Nanobody variants against a Caenorhabditis angaria C-type lectin domain-containing protein

Target sequence: MMRYCISIFVLLTLTEACHPEMKPVTTQAPTTTTTTQATTTTTQGPPCPEDWVESDRIAGTWCLKMVSLTESTYTAGQAACSAIGGVLSSIESPEELTLISSLRLNPSDYIILGAQLTTDCPCTEVLFCSAGACNLQNAFEWTDGFVTGRNLFDEASAGNYGNSLFLSPIDSFHAVQEAMMSATPSEAICAKQGN

Starting nanobody, numbered sequentially rather than by an antibody scheme: QVQLQESGGGLVQAGGSLRLSCAASGRAFSLMDMGWFRQAPGKEREFVAAVNWDGGTTYYADSVKGRFTISRDNAKNTVFLQMNSLKPEDTAVYYCAGDVLFYGDVELSVPKYWGKGTQVTVSS

In silico complex, binder last:
């Protein structure tokens, strides 16, 4: 016997209306007594620590955590991530991009990524580099162990790039000289492999 | 996704004024630094002015300082360029750009979002 009560008060009084939570009125199934205890599996803990977020990658579950930065540099980002047991993260998929964006501590901050210039695309200039065939789409490699795909770099910056890769507050990729980011508040996205 | 549409271009006499507007669509407008660029015939596209996401900081190319004023209205998702004391060398297609990144008046990366442009012609 299901009872749903709605109290609705109209103009002068509210009458409480019971919202029917629809359970089908079936001939009451036999009480399903599951004598099997829900076993908290003691063989394996959660894939990620409590304050890290799971991300499904091709190589398995990874854990992500955003941290604040005081310096907008790759070295400072790696140091901040190492301090919590991780490394600066790649972005493996559009789904992971959406997840990383949702982890921002401050909506207006840039995010420094775990990417470094390849040896084929050096950048020693102060403001930006413009080297031959090098650009945003081909100058970087990920530093967290991801080795496939650069399709997320749809925003080609023709000719100009810098030594570090950032995600803007609207999730656009920027290849800029980190020295020029000193007045730009940034965060670091940290990753580690899950258990 | 962001879409940008400029308006307010046209023909004006030297010494005159024009006001360009750039209407943006998308929920992310108030997170973007915005800019104006221009391209004259036979020249590369060049920076004109930029305004940060909250309107508190502006940057100008030396060639337009004191004559042009960039502003934004985040409630209306609109960026403006007030152009005063126009000269024939200001003749160009003017582009609104979103997600700009600058160190001072130096563009650090190519903006992701661009309008289609509006023609400004300043006659002698």
């Amino acid at each position: 016997m299901m009872r749903y009560c709605i109290s609705i008060f109209v103009l002068l009084t509210l009458t409480e209306a019971c919202h029917p939570e629809m359970k089908p009125v079936t001939t009451q199934a036999p009480t399903t007594t599951t004598t099997t205890q829900a076993t908290t599996t003691t063989t394996q803990g959660p894939p990620c620590p409590e304050d890290w977020v799971e991300s499904d990658r091709i190589a398995g579950t990874w854990c992500l955590k955003m941290v604040s930065l005081t310096e907008s540099t790759y070295t400072a980002g790696q140091a901040a991530c190492s301090a919590i047991g991780g490394v600066l993260s790649s972005i493996e998929s559009p789904e992971e991009l959406t997840l990383i964006s949702s982890l921002r501590l401050n909506p207006s901050d840039y995010i420094i990524l775990g990417a470094q210039l390849t040896t084929d695309c050096p950048c020693t200039e102060v403001l930006f580099c413009s080297a031959g065939a090098c650009n945003l789409q081909n100058a970087f490699e990920w530093t967290d162990g991801f080795v496939t795909g650069r399709n997320l770099f749809d925003e080609a910056s023709a000719g100009n790039y810098g030594n570090s890769l950032f995600l803007s507050p609207i999730d656009s990729f920027h290849a800029v000289q980190e020295a020029m980011m000193s007045a730009t508040p940034s965060e670091a996205i940290c990753a580690k492999q899950g258990n | 996704q962001v879409q940008l549409q400029e308006s307010g271009g046209g023909l004006v006499q030297a010494g005159g004024s024009l006001r360009l507007s750039c209407a943006a669509s998308g929920r992310a407008f108030s997170l973007m630094d915005m800019g104006w660029f221009r391209q004259a015939p036979g020249k590369e596209r060049e920076f004109v002015a930029a305004v940060n996401w909250d309107g508190g900081t502006t940057y100008y190319a030396d060639s337009v300082k004191g004559r042009f004023t960039i502003s934004r209205d985040n409630a209306k998702n609109t960026v403006f360029l007030q152009m005063n004391s126009l000269k024939p060398e200001d003749t160009a297609v003017y582009y609104c750009a979103g997600d700009v990144l600058f160190y001072g008046d130096v563009e650090l990366s190519v903006p992701k979002y661009w309008g289609k442009g509006t023609q400004v012609t300043v006659s002698s």

All structures here are predictions, and every outcome is computed from them rather than measured.

1. Q: What happens when the nanobody's Thr57 changes to Ser and Tyr103 to Gly?

A: The variant scores far below the starting design and cannot be placed reliably on the target. Thr57, in the CDR2 loop, has no consistent contact, whereas Tyr103, in CDR3, rests against the target's Met180. Glycine removes that side chain and loosens the backbone, a plausible cause, though the replacements are not tested separately.

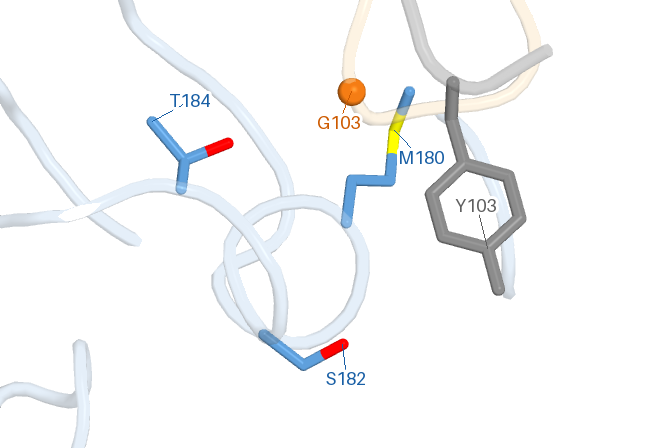
Tyr103 to Gly near the target's Met180, Ser182 and Thr184, with the old side chain gray, the new one orange and target residues blue. Here and below, any dashes link polar atoms that lie close in one sampled model; the text follows the consensus of the predictions, so the two can differ.

2. Q: How does Leu108 to Phe in CDR3 fare?

A: It brings a large predicted loss. The leucine lies against the target's Met180, and with phenylalanine no dependable complex emerges. Both are hydrophobic, so the ring's size or shape is the likelier problem.

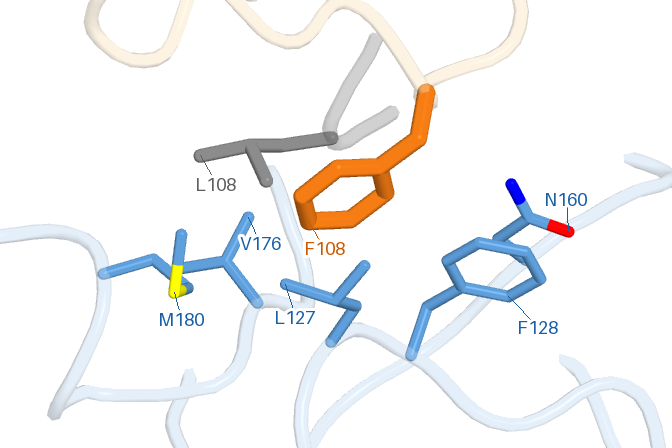
Leu108 to Phe, with the target's Leu127, Phe128, Val176 and Met180.

3. Q: What does Asp99 to Gln in CDR3 do?

A: This variant falls far below the running best, still the starting design, and its position is uncertain. The aspartate hydrogen-bonds to the target's Ser168, Ser172 and His174 and touches Ile170. Glutamine can also hydrogen-bond, but it is longer and neutral, which suggests that these partners favor a short carboxylate.

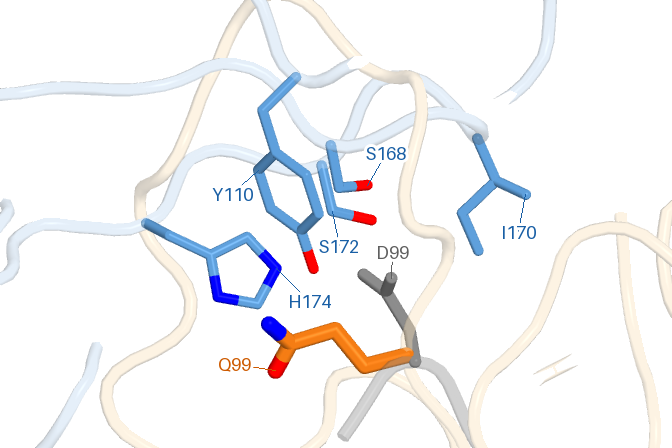
Asp99 to Gln, laid onto the earlier design's pose, with the target's Ser168, Ile170, Ser172 and His174.

4. Q: What follows from Asp99 to Met together with Leu108 to Thr?

A: The predicted loss is large, with no trustworthy arrangement of the two proteins. Methionine cannot reproduce the aspartate's hydrogen bonds, and threonine offers the target's Met180 less nonpolar surface than leucine does. Either could be responsible.

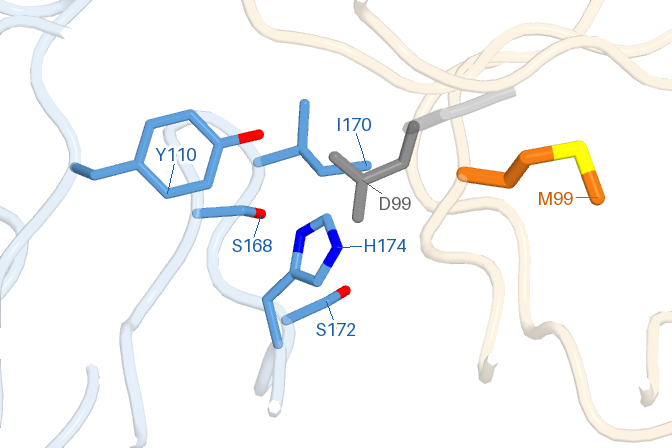
Asp99 to Met, with the target's Ser168, Ile170, Ser172 and His174.

5. Q: How do Tyr103 to Trp and Tyr113 to Ser, both in CDR3, compare with the running best?

A: Together they score below it. Tryptophan keeps the contact with the target's Met180, but serine gives up Tyr113's contact with the target's Ile170. The nanobody settles differently, its Lys112 now meeting the target's His174 and hydrogen-bonding to the backbone of Phe173. These additions apparently do not make up for the lost packing or the altered fit.

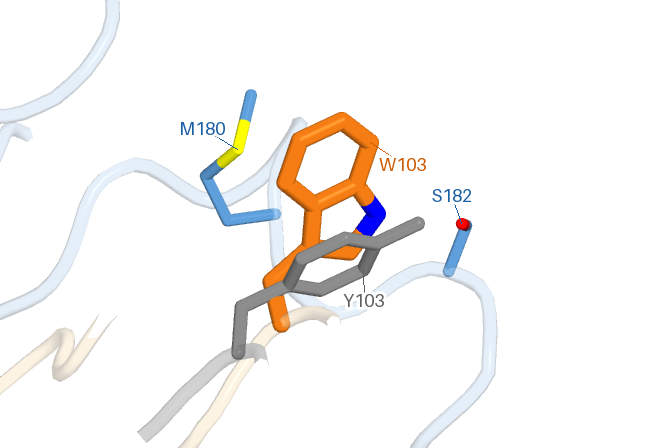
Tyr103 to Trp beside the target's Met180 and Ser182.

6. Q: What comes of Trp53 to Leu in CDR2 with Val110 to Thr in CDR3?

A: The pair yields a predicted gain and becomes the running best. Trp53 leans on the target's Ser108, which leucine only grazes, and threonine does not maintain Val110's contact with the target's Ser157. Reduced contact does not explain the gain, but it suggests that neither original interaction is essential.

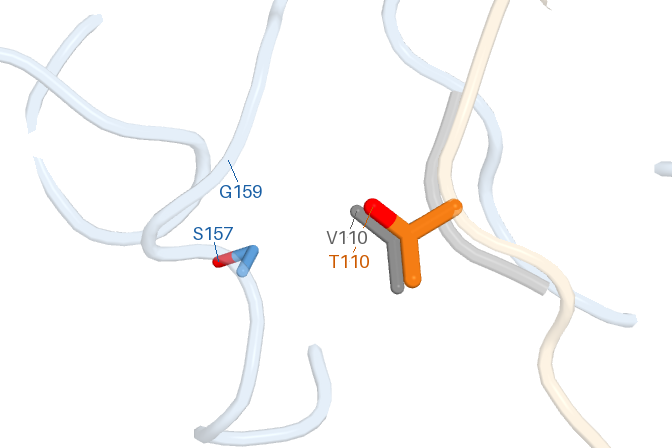
Val110 to Thr near the target's Ser157 and Gly159.

7. Q: What is the effect of Tyr103 to Lys?

A: It scores above the running best and is carried forward. Lysine lies against the target's Met180 just as tyrosine does, so a ring is not required. Its hydrocarbon stem may supply the packing while its charged tip stays near water, although the unchanged contact leaves the reason for the gain open.

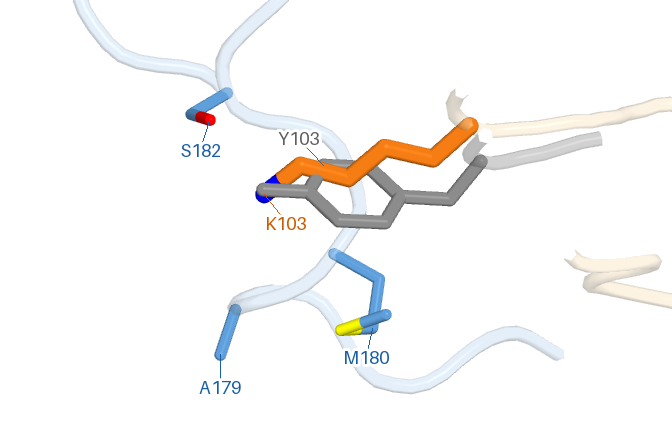
Tyr103 to Lys, with the target's Ala179, Met180 and Ser182.

8. Q: Where does Tyr113 to Arg leave the design?

A: It scores below the running best. There, Tyr113 covers the target's Ile170 and hydrogen-bonds to Ser172, whereas arginine finds no lasting partner. The nanobody's Lys112 gains contact with the target's His174, but its Val106 parts from the target's Leu127. As with serine at position 113, losing touch with Ile170 may be costly.

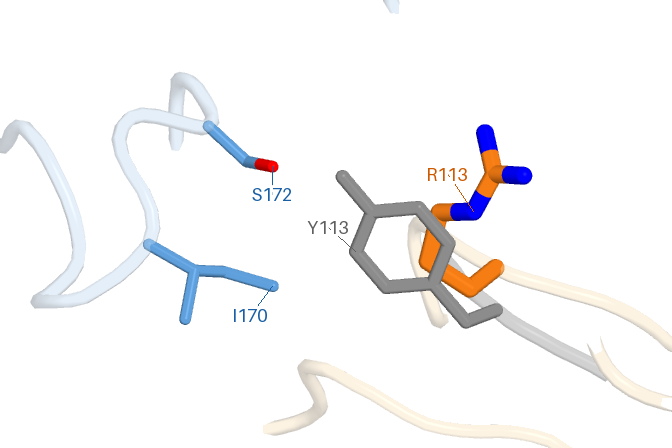
Tyr113 to Arg beside the target's Ile170 and Ser172.

9. Q: How does Leu108 to Phe fare in the current running best?

A: Again the predicted loss is large. Leucine sits against the target's Val176 and Met180, and phenylalanine keeps both while also reaching Met181. The added contact does not account for the result, but two losses with the same replacement suggest that the ring fits this hydrophobic patch poorly.

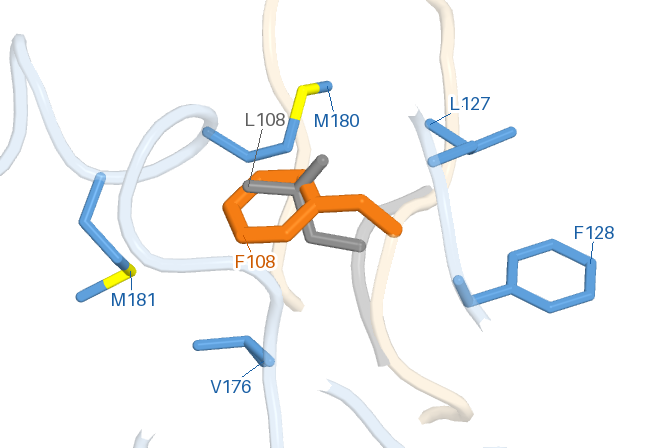
Leu108 to Phe among the target's Val176, Met180 and Met181.

10. Q: What results from Glu107 to Asp in CDR3 plus Tyr113 to Asn?

A: The variant scores far below the running best, and no reliable binding geometry is found. Glu107 only brushes the target's Leu127 and Phe128, while Tyr113 engages Ile170 and Ser172. Both side chains become shorter, and asparagine may fall short of Ile170, but the two effects cannot be separated.

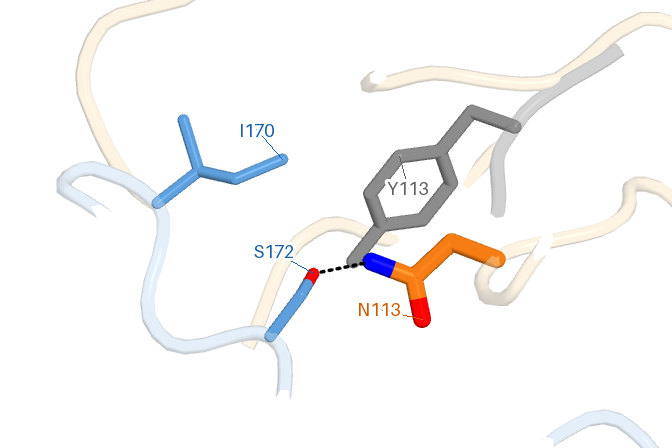
Tyr113 to Asn, with the target's Ile170 and Ser172.

11. Q: What about Leu31 to Asp in CDR1 combined with Glu107 to Tyr?

A: A large predicted loss follows, and the nanobody's placement becomes uncertain. Leu31 rests on the target's Pro107, a nonpolar ring poorly suited to a carboxylate. Tyrosine might in principle complement the target's Leu127 and Phe128, but this pairing cannot show whether it does.

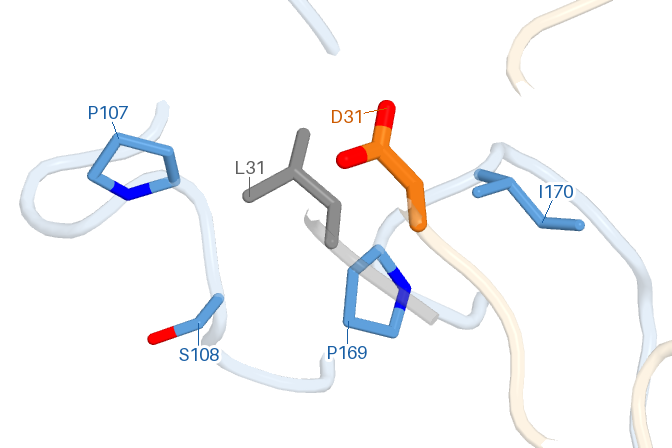
Leu31 to Asp near the target's Pro107, Ser108 and Pro169.

12. Q: How does Glu107 to Asp fare alongside Ser109 to Asn, also in CDR3?

A: The pair lands far below the running best, without a credible docked structure. Ser109 hydrogen-bonds to the target's His174, and the larger asparagine may not fit that geometry. Asp107 also appears in variant 10, however, so it could contribute to both losses despite the glutamate's faint contacts.

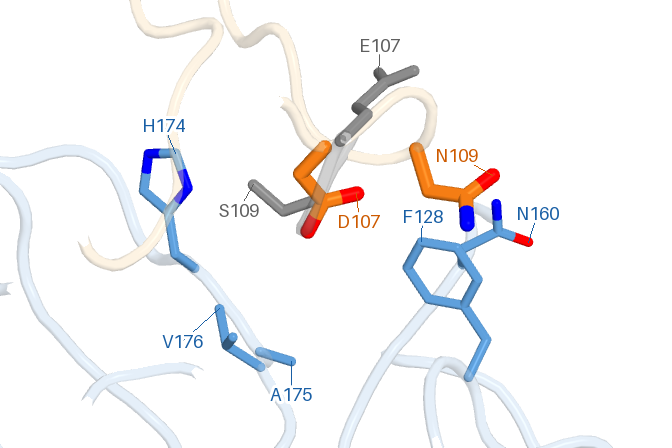
Ser109 to Asn and Glu107 to Asp, laid onto the earlier design's pose, with the target's Phe128, Asn160, His174 and Val176.

13. Q: What do Lys112 to Ser and Tyr113 to Gln in CDR3 do together?

A: They give a predicted gain, and this variant takes over as the running best. Lys112 hardly reaches the target's Ser172, but Ser112 hydrogen-bonds to it. Gln113 preserves the contact with the target's Ile170, while the bonds to Ser172 from the nanobody's Tyr113 and Asp99 disappear. A short hydroxyl side chain may be the better partner for Ser172, though the credit belongs to the pair.

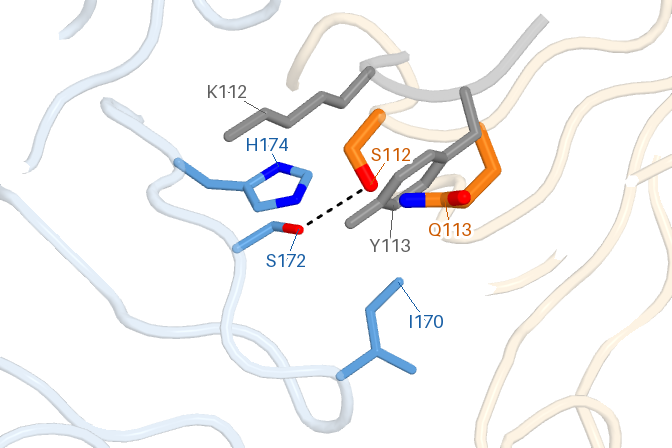
Lys112 to Ser and Tyr113 to Gln, with the target's Ile170, Ser172 and His174.

14. Q: What happens with Met32 to Gly in CDR1 and Gln113 to Trp?

A: The predicted loss is large, and the complex cannot be modelled with confidence. Both original residues touch the target's Ile170. Glycine strips packing from one side while tryptophan adds bulk on another, and either could upset the fit.

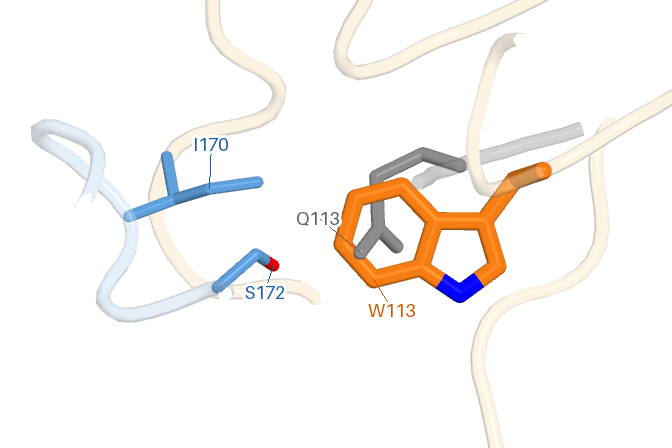
Gln113 to Trp beside the target's Ile170 and Ser172.

15. Q: How does Leu101 to Tyr in CDR3 compare with the running best?

A: It scores far below. Tyrosine retains the leucine's contacts with the target's Tyr110, Val176 and Met181, touches Thr184, and hydrogen-bonds to Thr184 and the Met180 backbone. The nanobody's Leu108 also reaches the target's Leu127, and its Thr110 bonds to the backbone of the target's Asn160. These extra contacts leave the loss unexplained, though the larger ring may strain a site that suits leucine.

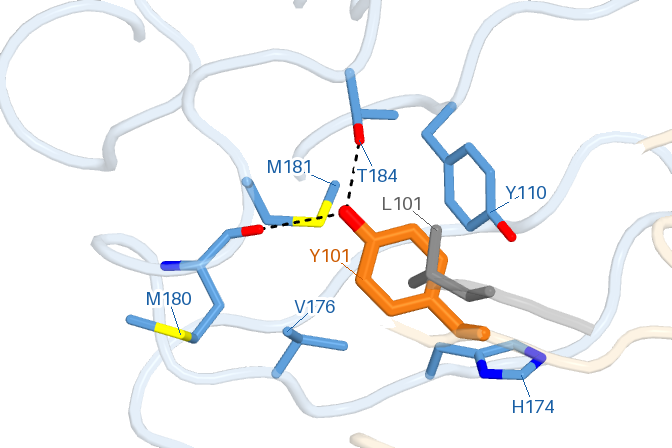
Leu101 to Tyr among the target's Tyr110, Val176, Met180, Met181 and Thr184.

16. Q: What comes of Val100 to Glu with Leu108 to Pro, both in CDR3?

A: This is a large predicted loss, with no well-defined complex. Val100 only skims the target's Tyr110, but glutamate puts a charge next to the hydrophobic contacts of the nanobody's Leu101. Proline restricts the backbone and removes the leucine that meets the target's Val176 and Met180. Either replacement could disturb the loop.

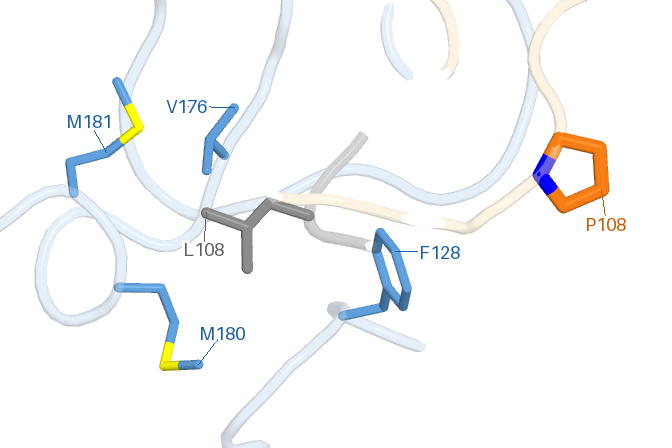
Leu108 to Pro, laid onto the earlier design's pose, with the target's Val176, Met180 and Met181.

17. Q: What is the effect of Leu31 to Gly with Lys103 to Arg?

A: The variant scores far below the running best. Glycine loses Leu31's packing against the target's Pro107 and Ser108, only glancing off Ser108 and Pro169. Lys103 lies along the target's Met180 and, in the running best, hydrogen-bonds to Ser182, whereas arginine bonds to Thr184 and the Met180 backbone. The nanobody also moves on the target, perhaps because nonpolar packing weakens at both places.

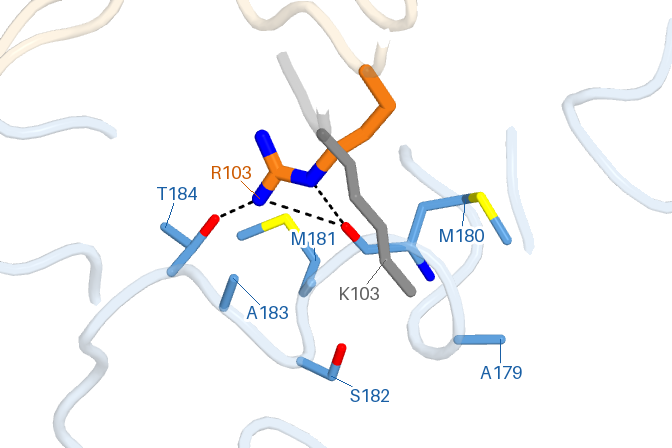
Lys103 to Arg near the target's Met180, Ser182 and Thr184.

The best design overall is variant 13, which carries Trp53 to Leu, Tyr103 to Lys, Val110 to Thr, Lys112 to Ser and Tyr113 to Gln. It scores far above the starting design, and its interface is predicted with confidence.

Final sequence: QVQLQESGGGLVQAGGSLRLSCAASGRAFSLMDMGWFRQAPGKEREFVAAVNLDGGTTYYADSVKGRFTISRDNAKNTVFLQMNSLKPEDTAVYYCAGDVLFKGDVELSTPSQWGKGTQVTVSS

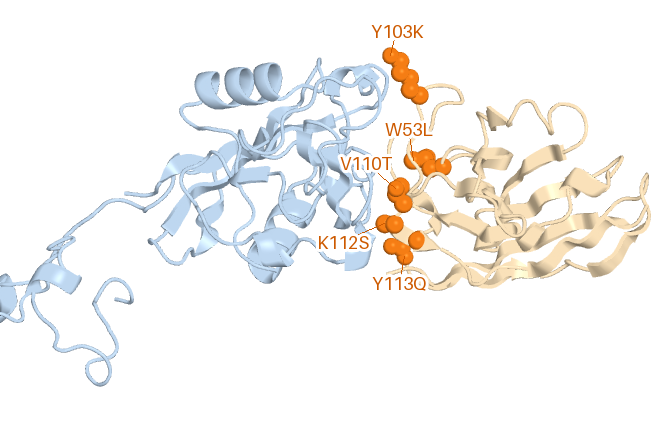
The whole final complex, with the target pale blue, the nanobody pale orange and side chains that differ from the start as orange spheres.

The predictions favor an interface carried mainly by CDR3. Leucines at nanobody positions 101 and 108 cover the target's hydrophobic patch of Tyr110, Val176, Met180 and Met181, with the nanobody's Val106 reaching Leu127 nearby. Lysine at 103 is preferred over tyrosine beside the target's Met180. The polar part of the site favors short hydrogen-bonding side chains: Asp99 for the target's Ser168 and His174, Ser109 for His174, and Ser112 for Ser172. The target's Ile170 is best kept covered by Met32, Asp99 and a residue at 113 that reaches it, such as glutamine, while Leu31 supplies nonpolar contact with the target's Pro107.

The clearest things to avoid are tyrosine at 101 and phenylalanine at 108, even when they add contacts, along with glutamine at 99 and arginine at 113. On weaker evidence from paired replacements, the predictions also discourage glycine at 31, 32 or 103, a negative charge at 31, and changes to Glu107 or Ser109.